# Recognition of Acidaminococcus glutaredoxin by a nanobody

The target was glutaredoxin from Acidaminococcus: MPPLFFAEKETVMKSFTMFGSHVCPDTIAAMCILDKKGLSYTYKDITGTMIFLKEFLHLRDSREDFQAVKEGGYVGIPCFLFEDGSLTFSVEEAIVWSGKAK

The starting nanobody, numbered sequentially along its chain, was: QVQLQESGGGLVQPGGSLRLSCAASGLTDSIYVMGWFRQAPGKEREFVAMIILIADYTDYADSVKGRFTISRDNGKNTVYLQMDSLKPEDTAVYYCAAATFRGGSLYSEEGYDSWGQGTQVTVSS

The predicted pose of the binder on its target:
């Protein structure tokens, strides 16, 4: 028999990283939304250190998710990256993927 | 480094109003959020209001929504808390806070890395 809370492997809250910037209004709006829901996440400010900027650019240069972003001339933040490699630009999708029902 | 100085506290009767001010100085270009917290006697410091300095976003604790208004001065690093319809349960030391980096939730103390000394607000009949 599968354990009742081991279905939690598929419903366990998944951690994610938000790449963003403290000078990006959309990043701060997302931060407020996530904080109000009590979500815990790693935040990497791409205008705060070169390490986070390089990490983000590596992601942006290698992932097809950014193709439309590049063609539109956008930076591509906020960006929500999960440990399984799933990626979204939508805070609402990130909330759903984290396993937190609204 | 950011330094914060509150002013405007005092004694007021229930139903009265006060306006708190918080002046920020130092390396203020890195501030992206400013807020107000309060600590009543025997209680933990709690969130009151925040303002996102790069956008037109404000938010409030439910207990003060509709009575308190956070705002800022254009061209200055000064934030205000207009407190209307004051109640005895609003009695507390009010602290101004600023965030220059992500330390935690913006709705908790951990989200803010600079703090003022506090100003006393007393609502008493």
């Amino acid at each position: 028999m599968p354990p009742l809370f081991f279905a939690e492997k598929e419903t366990v809250m998944k951690s994610f990283t938000m790449f963003g910037s403290h000078v990006c209004p959309d990043t701060i709006a997302a931060m407020c939304i996530l904080d109000k829901k009590g979500l815990s996440y790693t935040y990497k400010d791409i205008t705060g250190t070169m390490i986070f900027l390089k990490e983000f650019l590596h992601l942006r240069d290698s992932r097809e998710d950014f193709q439309a972003v590049k063609e539109g001339g956008y930076v591509g933040i906020p960006c929500f990256l999960f440990e399984d490699g799933s990626l979204t630009f939508s805070v609402e999708e990130a909330i759903v993927w984290s396993g937190k029902a609204k | 480094q950011v330094q914060l100085q509150e002013s405007g506290g005092g004694l007021v009767q229930p139903g009265g109003s006060l306006r708190l001010s918080c002046a920020a100085s130092g390396l203020t270009d890195s501030i992206y959020v400013m807020g107000w917290f309060r600590q009543a006697p025997g209680k933990e410091r709690e969130f009151v209001a925040m303002i996102i300095l790069i956008a037109d976003y404000t938010d409030y604790a439910d207990s003060v929504k509709g009575r308190f208004t956070i705002s800022r001065d254009n061209g200055k690093n000064t934030v205000y808390l207009q407190m209307d319809s004051l109640k005895p349960e609003d009695t507390a030391v009010y602290y101004c806070a600023a965030a220059t980096f992500r330390g935690g939730s913006l709705y908790s103390e951990e989200g803010y890395d600079s703090w003022g000394q506090g100003t006393q607000v007393t609502v008493s009949s």

All structures and effects on binding were computed predictions, plausible but never measured.

## 1. Y32N+I52L

Binder Tyr32 in CDR1 touched target His22 and Ile28, while Ile52 in CDR2 met target Ile28 and Cys32. With both replaced, predicted binding deteriorated sharply, and the starting design remained the incumbent. The variant could not be placed reliably. Lost aromatic surface may have mattered, although neither replacement was tested alone.

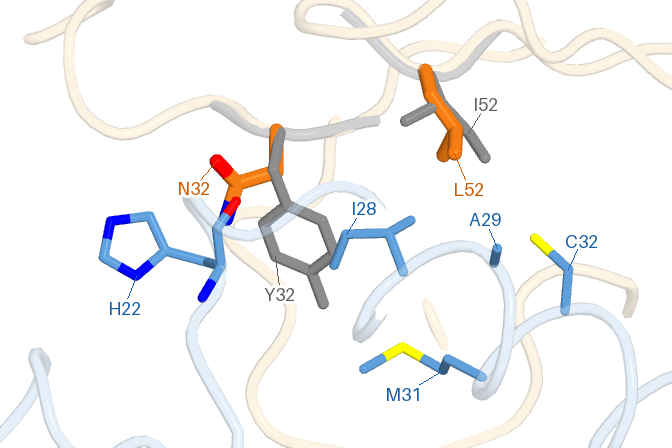
Y32N+I52L overlaid on the incumbent's pose near target His22, Ile28 and Cys32, with old side chains gray, new ones orange and target residues blue. These views use one predicted model apiece and draw its polar contacts as dashes; only those that persist from model to model count as bonds in the text.

## 2. I54W+L106H

Ile54 in CDR2 lay against the target's Val23, Cys24 and Pro25. Leu106 in CDR3 touched target Met31 and made a backbone hydrogen bond to Asp35. The computed result was a large loss, with no dependable binding geometry. Tryptophan may have been too bulky, or histidine too polar beside methionine.

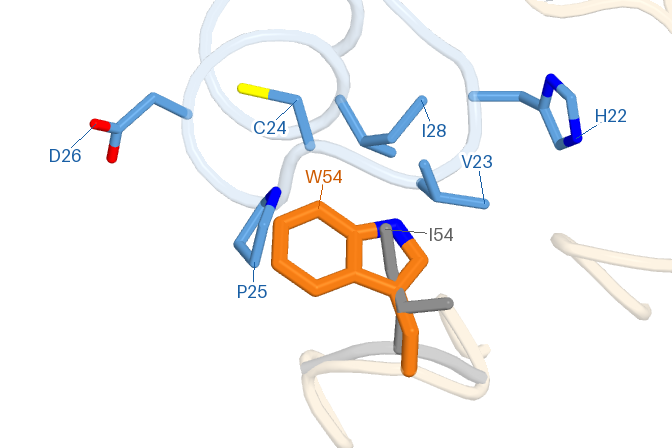
I54W overlaid on the incumbent's pose near target Val23, Cys24 and Pro25.

## 3. L106F+Y107T

Both replacements fell in CDR3, where Leu106 met target Met31 and Asp35, and Tyr107 lay along Asp35 and Lys36 of the target helix. Predicted engagement was greatly reduced, and the binder's placement became uncertain. Threonine probably covered less of the helix, while phenylalanine may have crowded it.

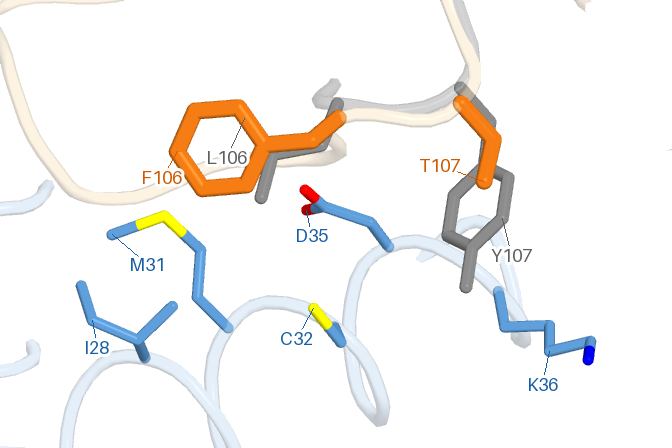
L106F+Y107T superimposed on the incumbent beside target Met31, Asp35 and Lys36.

## 4. I54Y+Y107S

Binder Ile54 had covered target Val23 through Pro25, and binder Tyr107 had covered target Asp35 and Lys36. In the model, the variant looked like a far worse binder and found no convincing orientation. Either enlarging a compact aliphatic contact or removing an aromatic one could have been responsible.

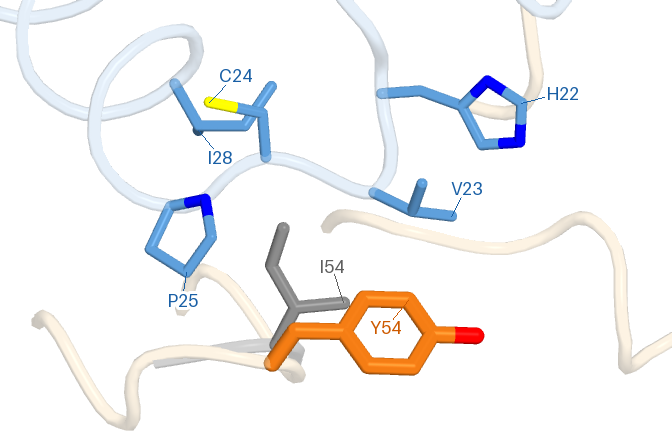
I54Y superimposed on the incumbent beside target Val23, Cys24 and Pro25.

## 5. Y57W+S105D

Tyr57 in CDR2 had no persistent partner, whereas Ser105 in CDR3 rested against target Asp35. The variant was predicted to be a much poorer binder, and its contacts were unresolved. Repulsion between the new aspartate and target Asp35 was a plausible cause, as was the bulk of tryptophan.

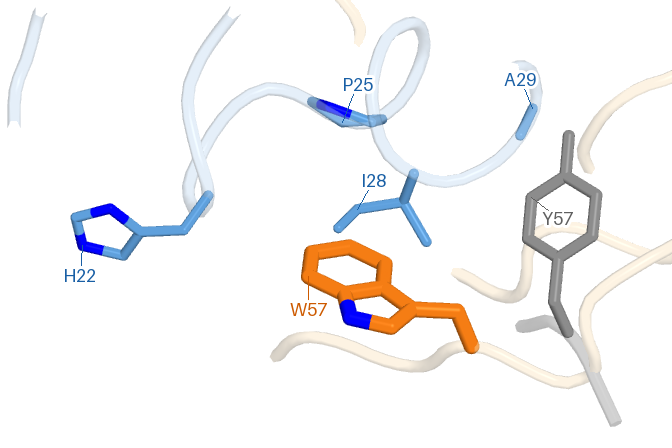
Y57W with target His22, Pro25, Ile28 and Ala29.

## 6. A55L+R102S

Ala55 in CDR2 grazed target Pro25. Arg102 in CDR3 lay against target Met31, Tyr41 and Tyr43, forming a salt bridge with Asp35 and a hydrogen bond to Tyr41. The replacements made the nanobody a far poorer predicted binder, with no trustworthy complex. Serine presumably lacked both the reach and the charge of arginine.

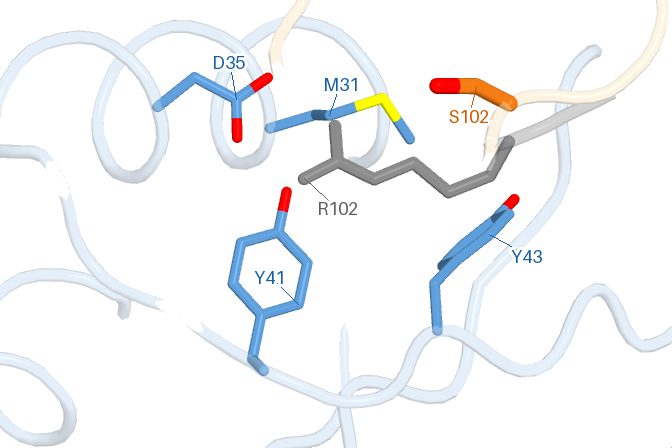
R102S overlaid on the incumbent's pose among target Met31, Asp35, Tyr41 and Tyr43.

## 7. S30N+R102I

Ser30 in CDR1 only brushed target His22, while binder Arg102 linked target Asp35 with Met31, Tyr41 and Tyr43. Modelled binding deteriorated severely, leaving the orientation undefined. Isoleucine offered hydrocarbon surface but no side-chain salt bridge or hydrogen bond, a likelier explanation than the peripheral asparagine.

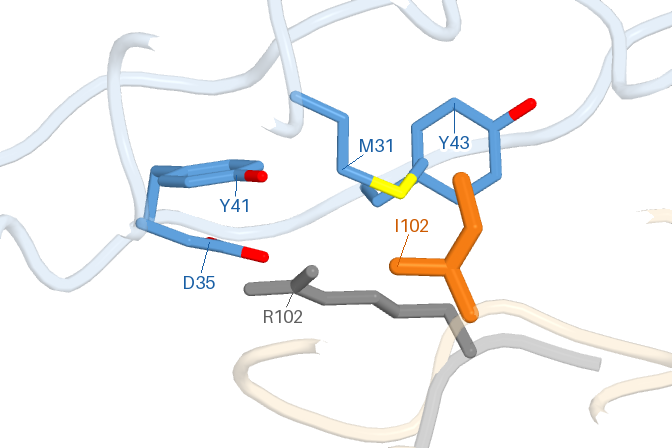
R102I superimposed on the incumbent among target Met31, Asp35, Tyr41 and Tyr43.

## 8. A55I+Y107F

Binder Ala55 scarcely reached target Pro25, and binder Tyr107 leaned on target Asp35 and Lys36. The result was a predicted gain, and this variant became the incumbent.

Ile55 now contacted target Pro25 and Ala29, while Phe107 added target Cys32 to the tyrosine's partners. Framework Lys65 also no longer sat near the like-charged target Lys36. Broader nonpolar contact or reduced repulsion may have helped, but neither replacement could be credited separately.

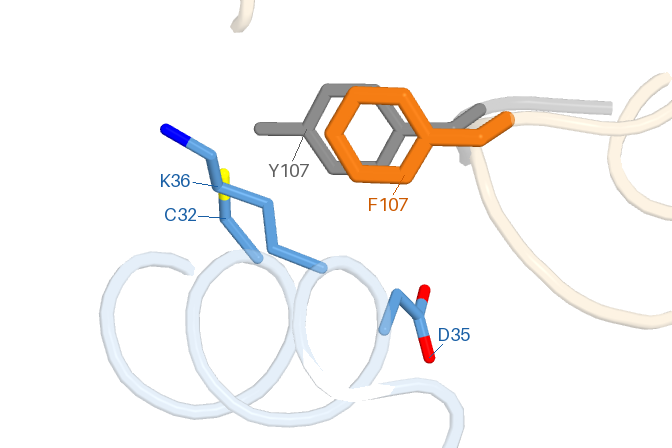
Y107F with target Cys32, Asp35 and Lys36.

## 9. M50E+I54M

In CDR2, Met50 lightly touched target Cys32, and Ile54 now met target Val23, Pro25 and Ile28. Computed engagement was strongly reduced, and no reliable interface emerged. Glutamate may have been costly to desolvate, and flexible methionine may have fitted less well than branched isoleucine.

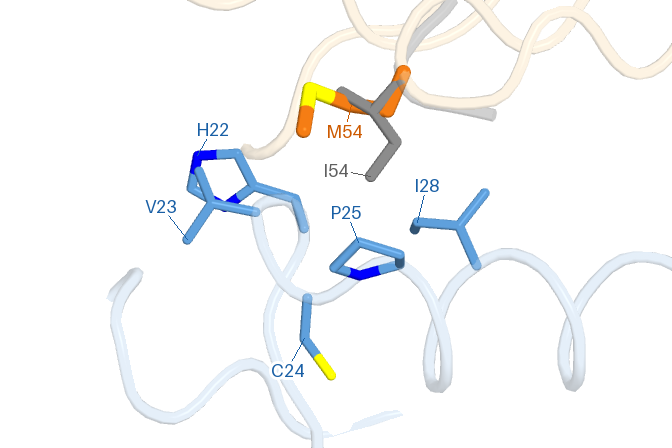
I54M overlaid on the incumbent's pose near target Val23, Pro25 and Ile28.

## 10. I55L+Y57F

Binder Ile55 contacted target Pro25 and Ala29, and in this incumbent Tyr57 rested on target Cys32. The modelled variant looked like a worse binder. Both new residues kept the same partners, so the contacts did not explain the loss.

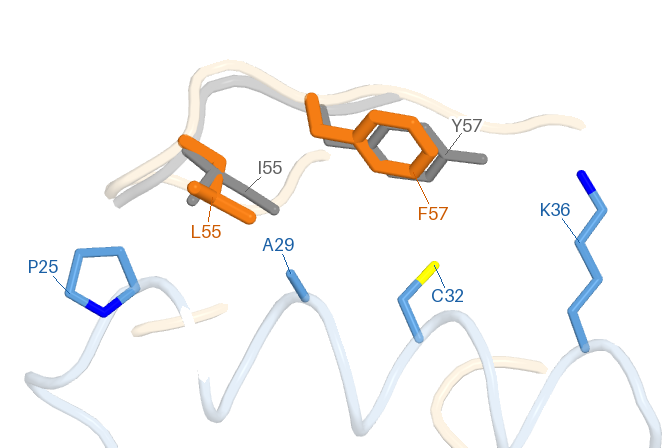
I55L+Y57F with target Pro25, Ala29 and Cys32.

## 11. I54W+F107V

Binder Ile54 adjoined target Val23, Pro25 and Ile28, while binder Phe107 spanned target Cys32, Asp35 and Lys36. The prediction was a much poorer binder with no settled placement. The failure echoed variant 4, again suggesting too much bulk at position 54, too little at 107, or both.

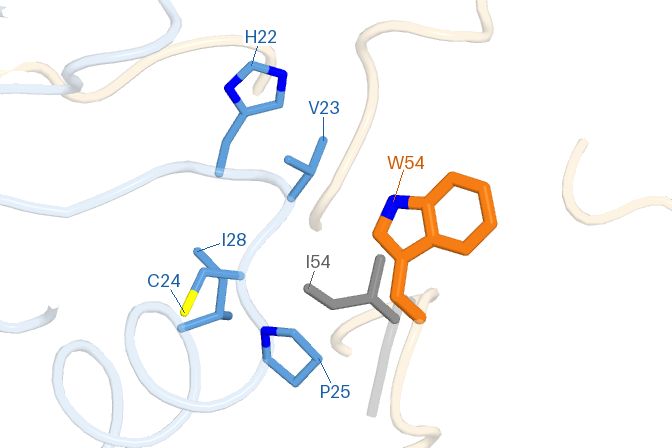
I54W superimposed on the incumbent beside target Val23, Pro25 and Ile28.

## 12. I52V+Y57F

Binder Ile52 touched target Ile28 and shared target Cys32 with binder Tyr57. The replacements gave a roughly equivalent predicted binder, and the incumbent was retained. Val52 kept only target Ile28, Phe57 kept target Cys32, and binder Lys65 again approached target Lys36. The Tyr57 hydroxyl thus seemed dispensable, tentatively implicating I55L in variant 10.

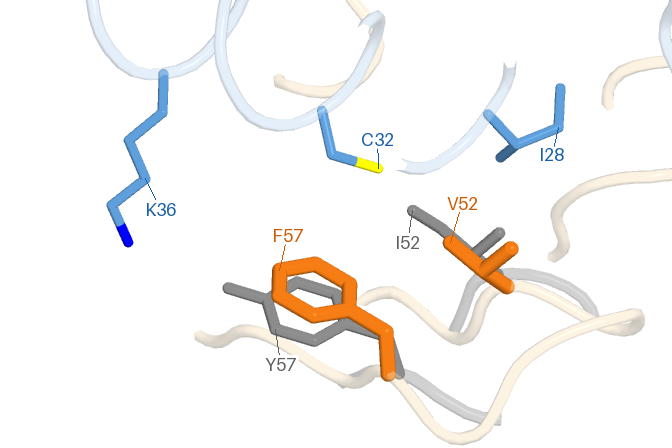
I52V+Y57F with target Ile28, Cys32 and Lys36.

## 13. Y32R+S105D

Binder Tyr32 lay against target His22, Ile28 and Met31, and binder Ser105 against target Asp35. Predicted binding deteriorated steeply, and the complex was poorly defined. Either new charge could have been unfavorable, arginine on a largely nonpolar patch or aspartate beside another carboxylate.

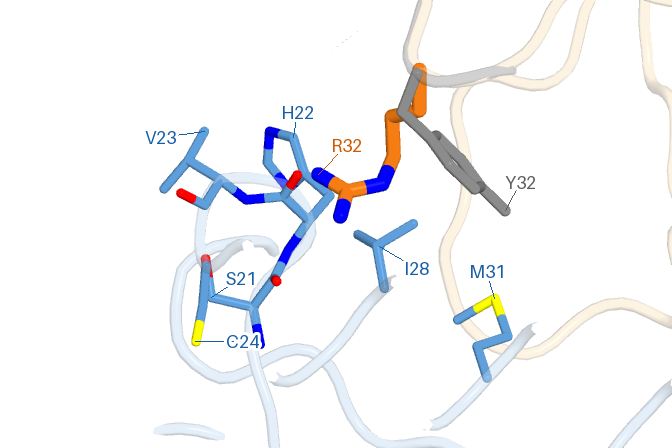
Y32R overlaid on the incumbent's pose near target His22, Ile28 and Met31.

## 14. I52L+Y57G

Binder Ile52 and Tyr57 both met target Cys32, with Ile52 also reaching target Ile28. The computed result was a gain, making this variant the incumbent.

Leu52 kept both partners, whereas Gly57 made no lasting contact. Binder Asp59 now nestled against its salt-bridge partner, target Lys36, although binder Lys65 also drew near that lysine and binder Ile54 lost target Ile28. These contacts did not clearly explain the gain, but glycine may have let CDR2 settle more favorably. The tolerance of leucine pointed to Y32N as the likelier problem in variant 1.

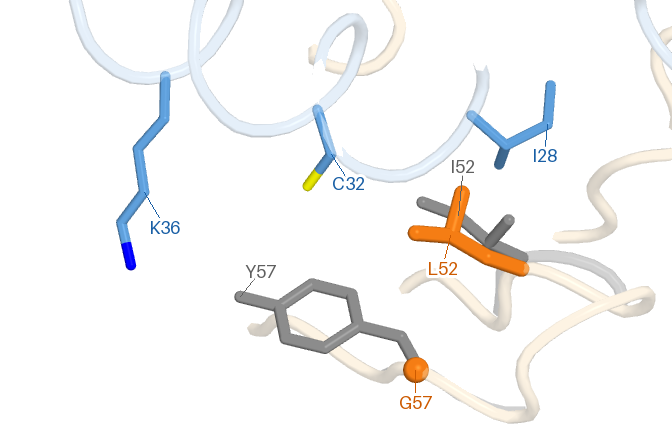
I52L+Y57G with target Ile28, Cys32 and Lys36.

## 15. Y32W+R102D

Binder Tyr32 still covered target His22, Ile28 and Met31, and binder Arg102 retained its network around target Asp35. Modelled engagement was drastically reduced, without a credible binding mode. Charge reversal probably turned a salt bridge into repulsion, though the larger ring may have contributed.

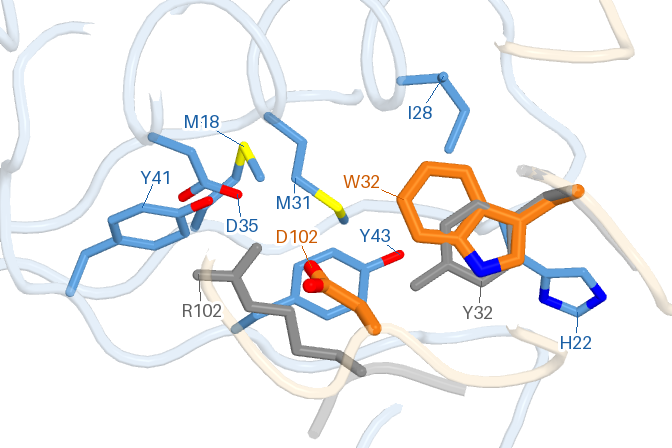
Y32W+R102D superimposed on the incumbent near target His22, Met31, Asp35 and Tyr41.

## 16. D59F+S105T

Asp59 in CDR2 formed a salt bridge with target Lys36, and binder Ser105 touched target Asp35. In the prediction, the variant looked like a far worse binder, and its position was uncertain. Phenylalanine could not preserve the ion pair, and threonine's extra methyl group may have crowded the helix.

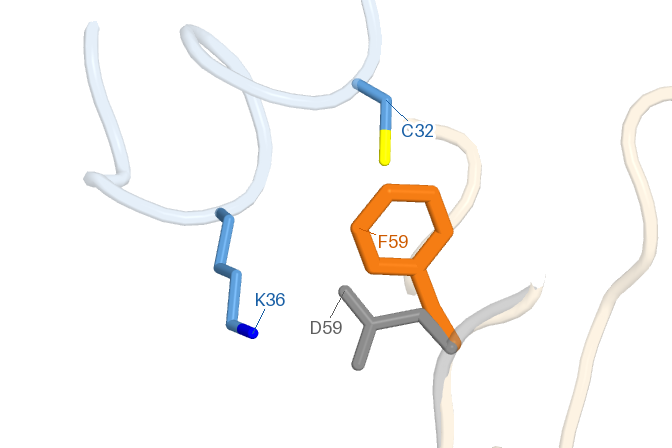
D59F overlaid on the incumbent's pose near target Cys32 and Lys36.

## 17. I55G+F107Y

Binder Ile55 touched target Pro25 and Ala29, while binder Phe107 met target Cys32, Asp35 and Lys36. The variant was predicted to be a better binder and became the incumbent.

Gly55 only skimmed target Pro25, and the restored Tyr107 kept target Asp35 and Lys36. Binder Asp59 lost its close packing but retained its salt bridge, while binder Ile54 gained target Cys24 and Ile28. Glycine may have allowed its neighbor to seat more fully, although the tyrosine's contribution could not be separated.

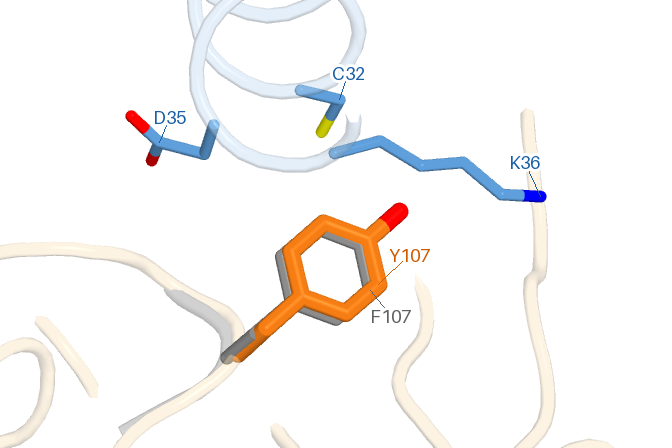
F107Y with target Cys32, Asp35 and Lys36.

## The final design and the target's preferences

The best design was variant 17, which carried I52L+A55G+Y57G relative to the start and was predicted to bind far better, through a confidently modelled interface: QVQLQESGGGLVQPGGSLRLSCAASGLTDSIYVMGWFRQAPGKEREFVAMILLIGDGTDYADSVKGRFTISRDNGKNTVYLQMDSLKPEDTAVYYCAAATFRGGSLYSEEGYDSWGQGTQVTVSS

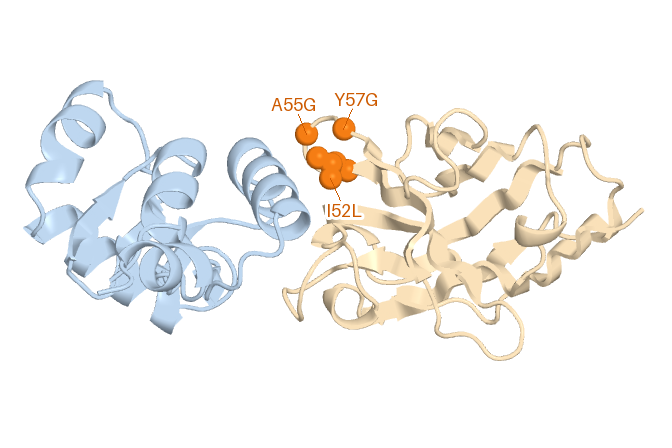
The final complex, with the target pale blue, the binder pale orange and side chains differing from the start as orange spheres.

The predictions favored nonpolar coverage of the target from His22 to Cys32, supplied by binder Tyr32, an aliphatic residue such as leucine at 52, and compact Ile54. Nearby, the best design had glycines at 55 and 57, suggesting that loop fit mattered more than additional side-chain contact.

Around target Asp35 and Lys36, they favored complementary charges from binder Arg102 and Asp59, supported by small, neutral Ser105, aliphatic Leu106 and tyrosine or phenylalanine at 107.

Because replacements came in pairs, individual liabilities remained inferences. The predictions nevertheless argued against replacing binder Tyr32, Asp59 or Arg102, putting an aromatic ring at 54 or 106, shrinking 107, or introducing an acid at 50 or 105.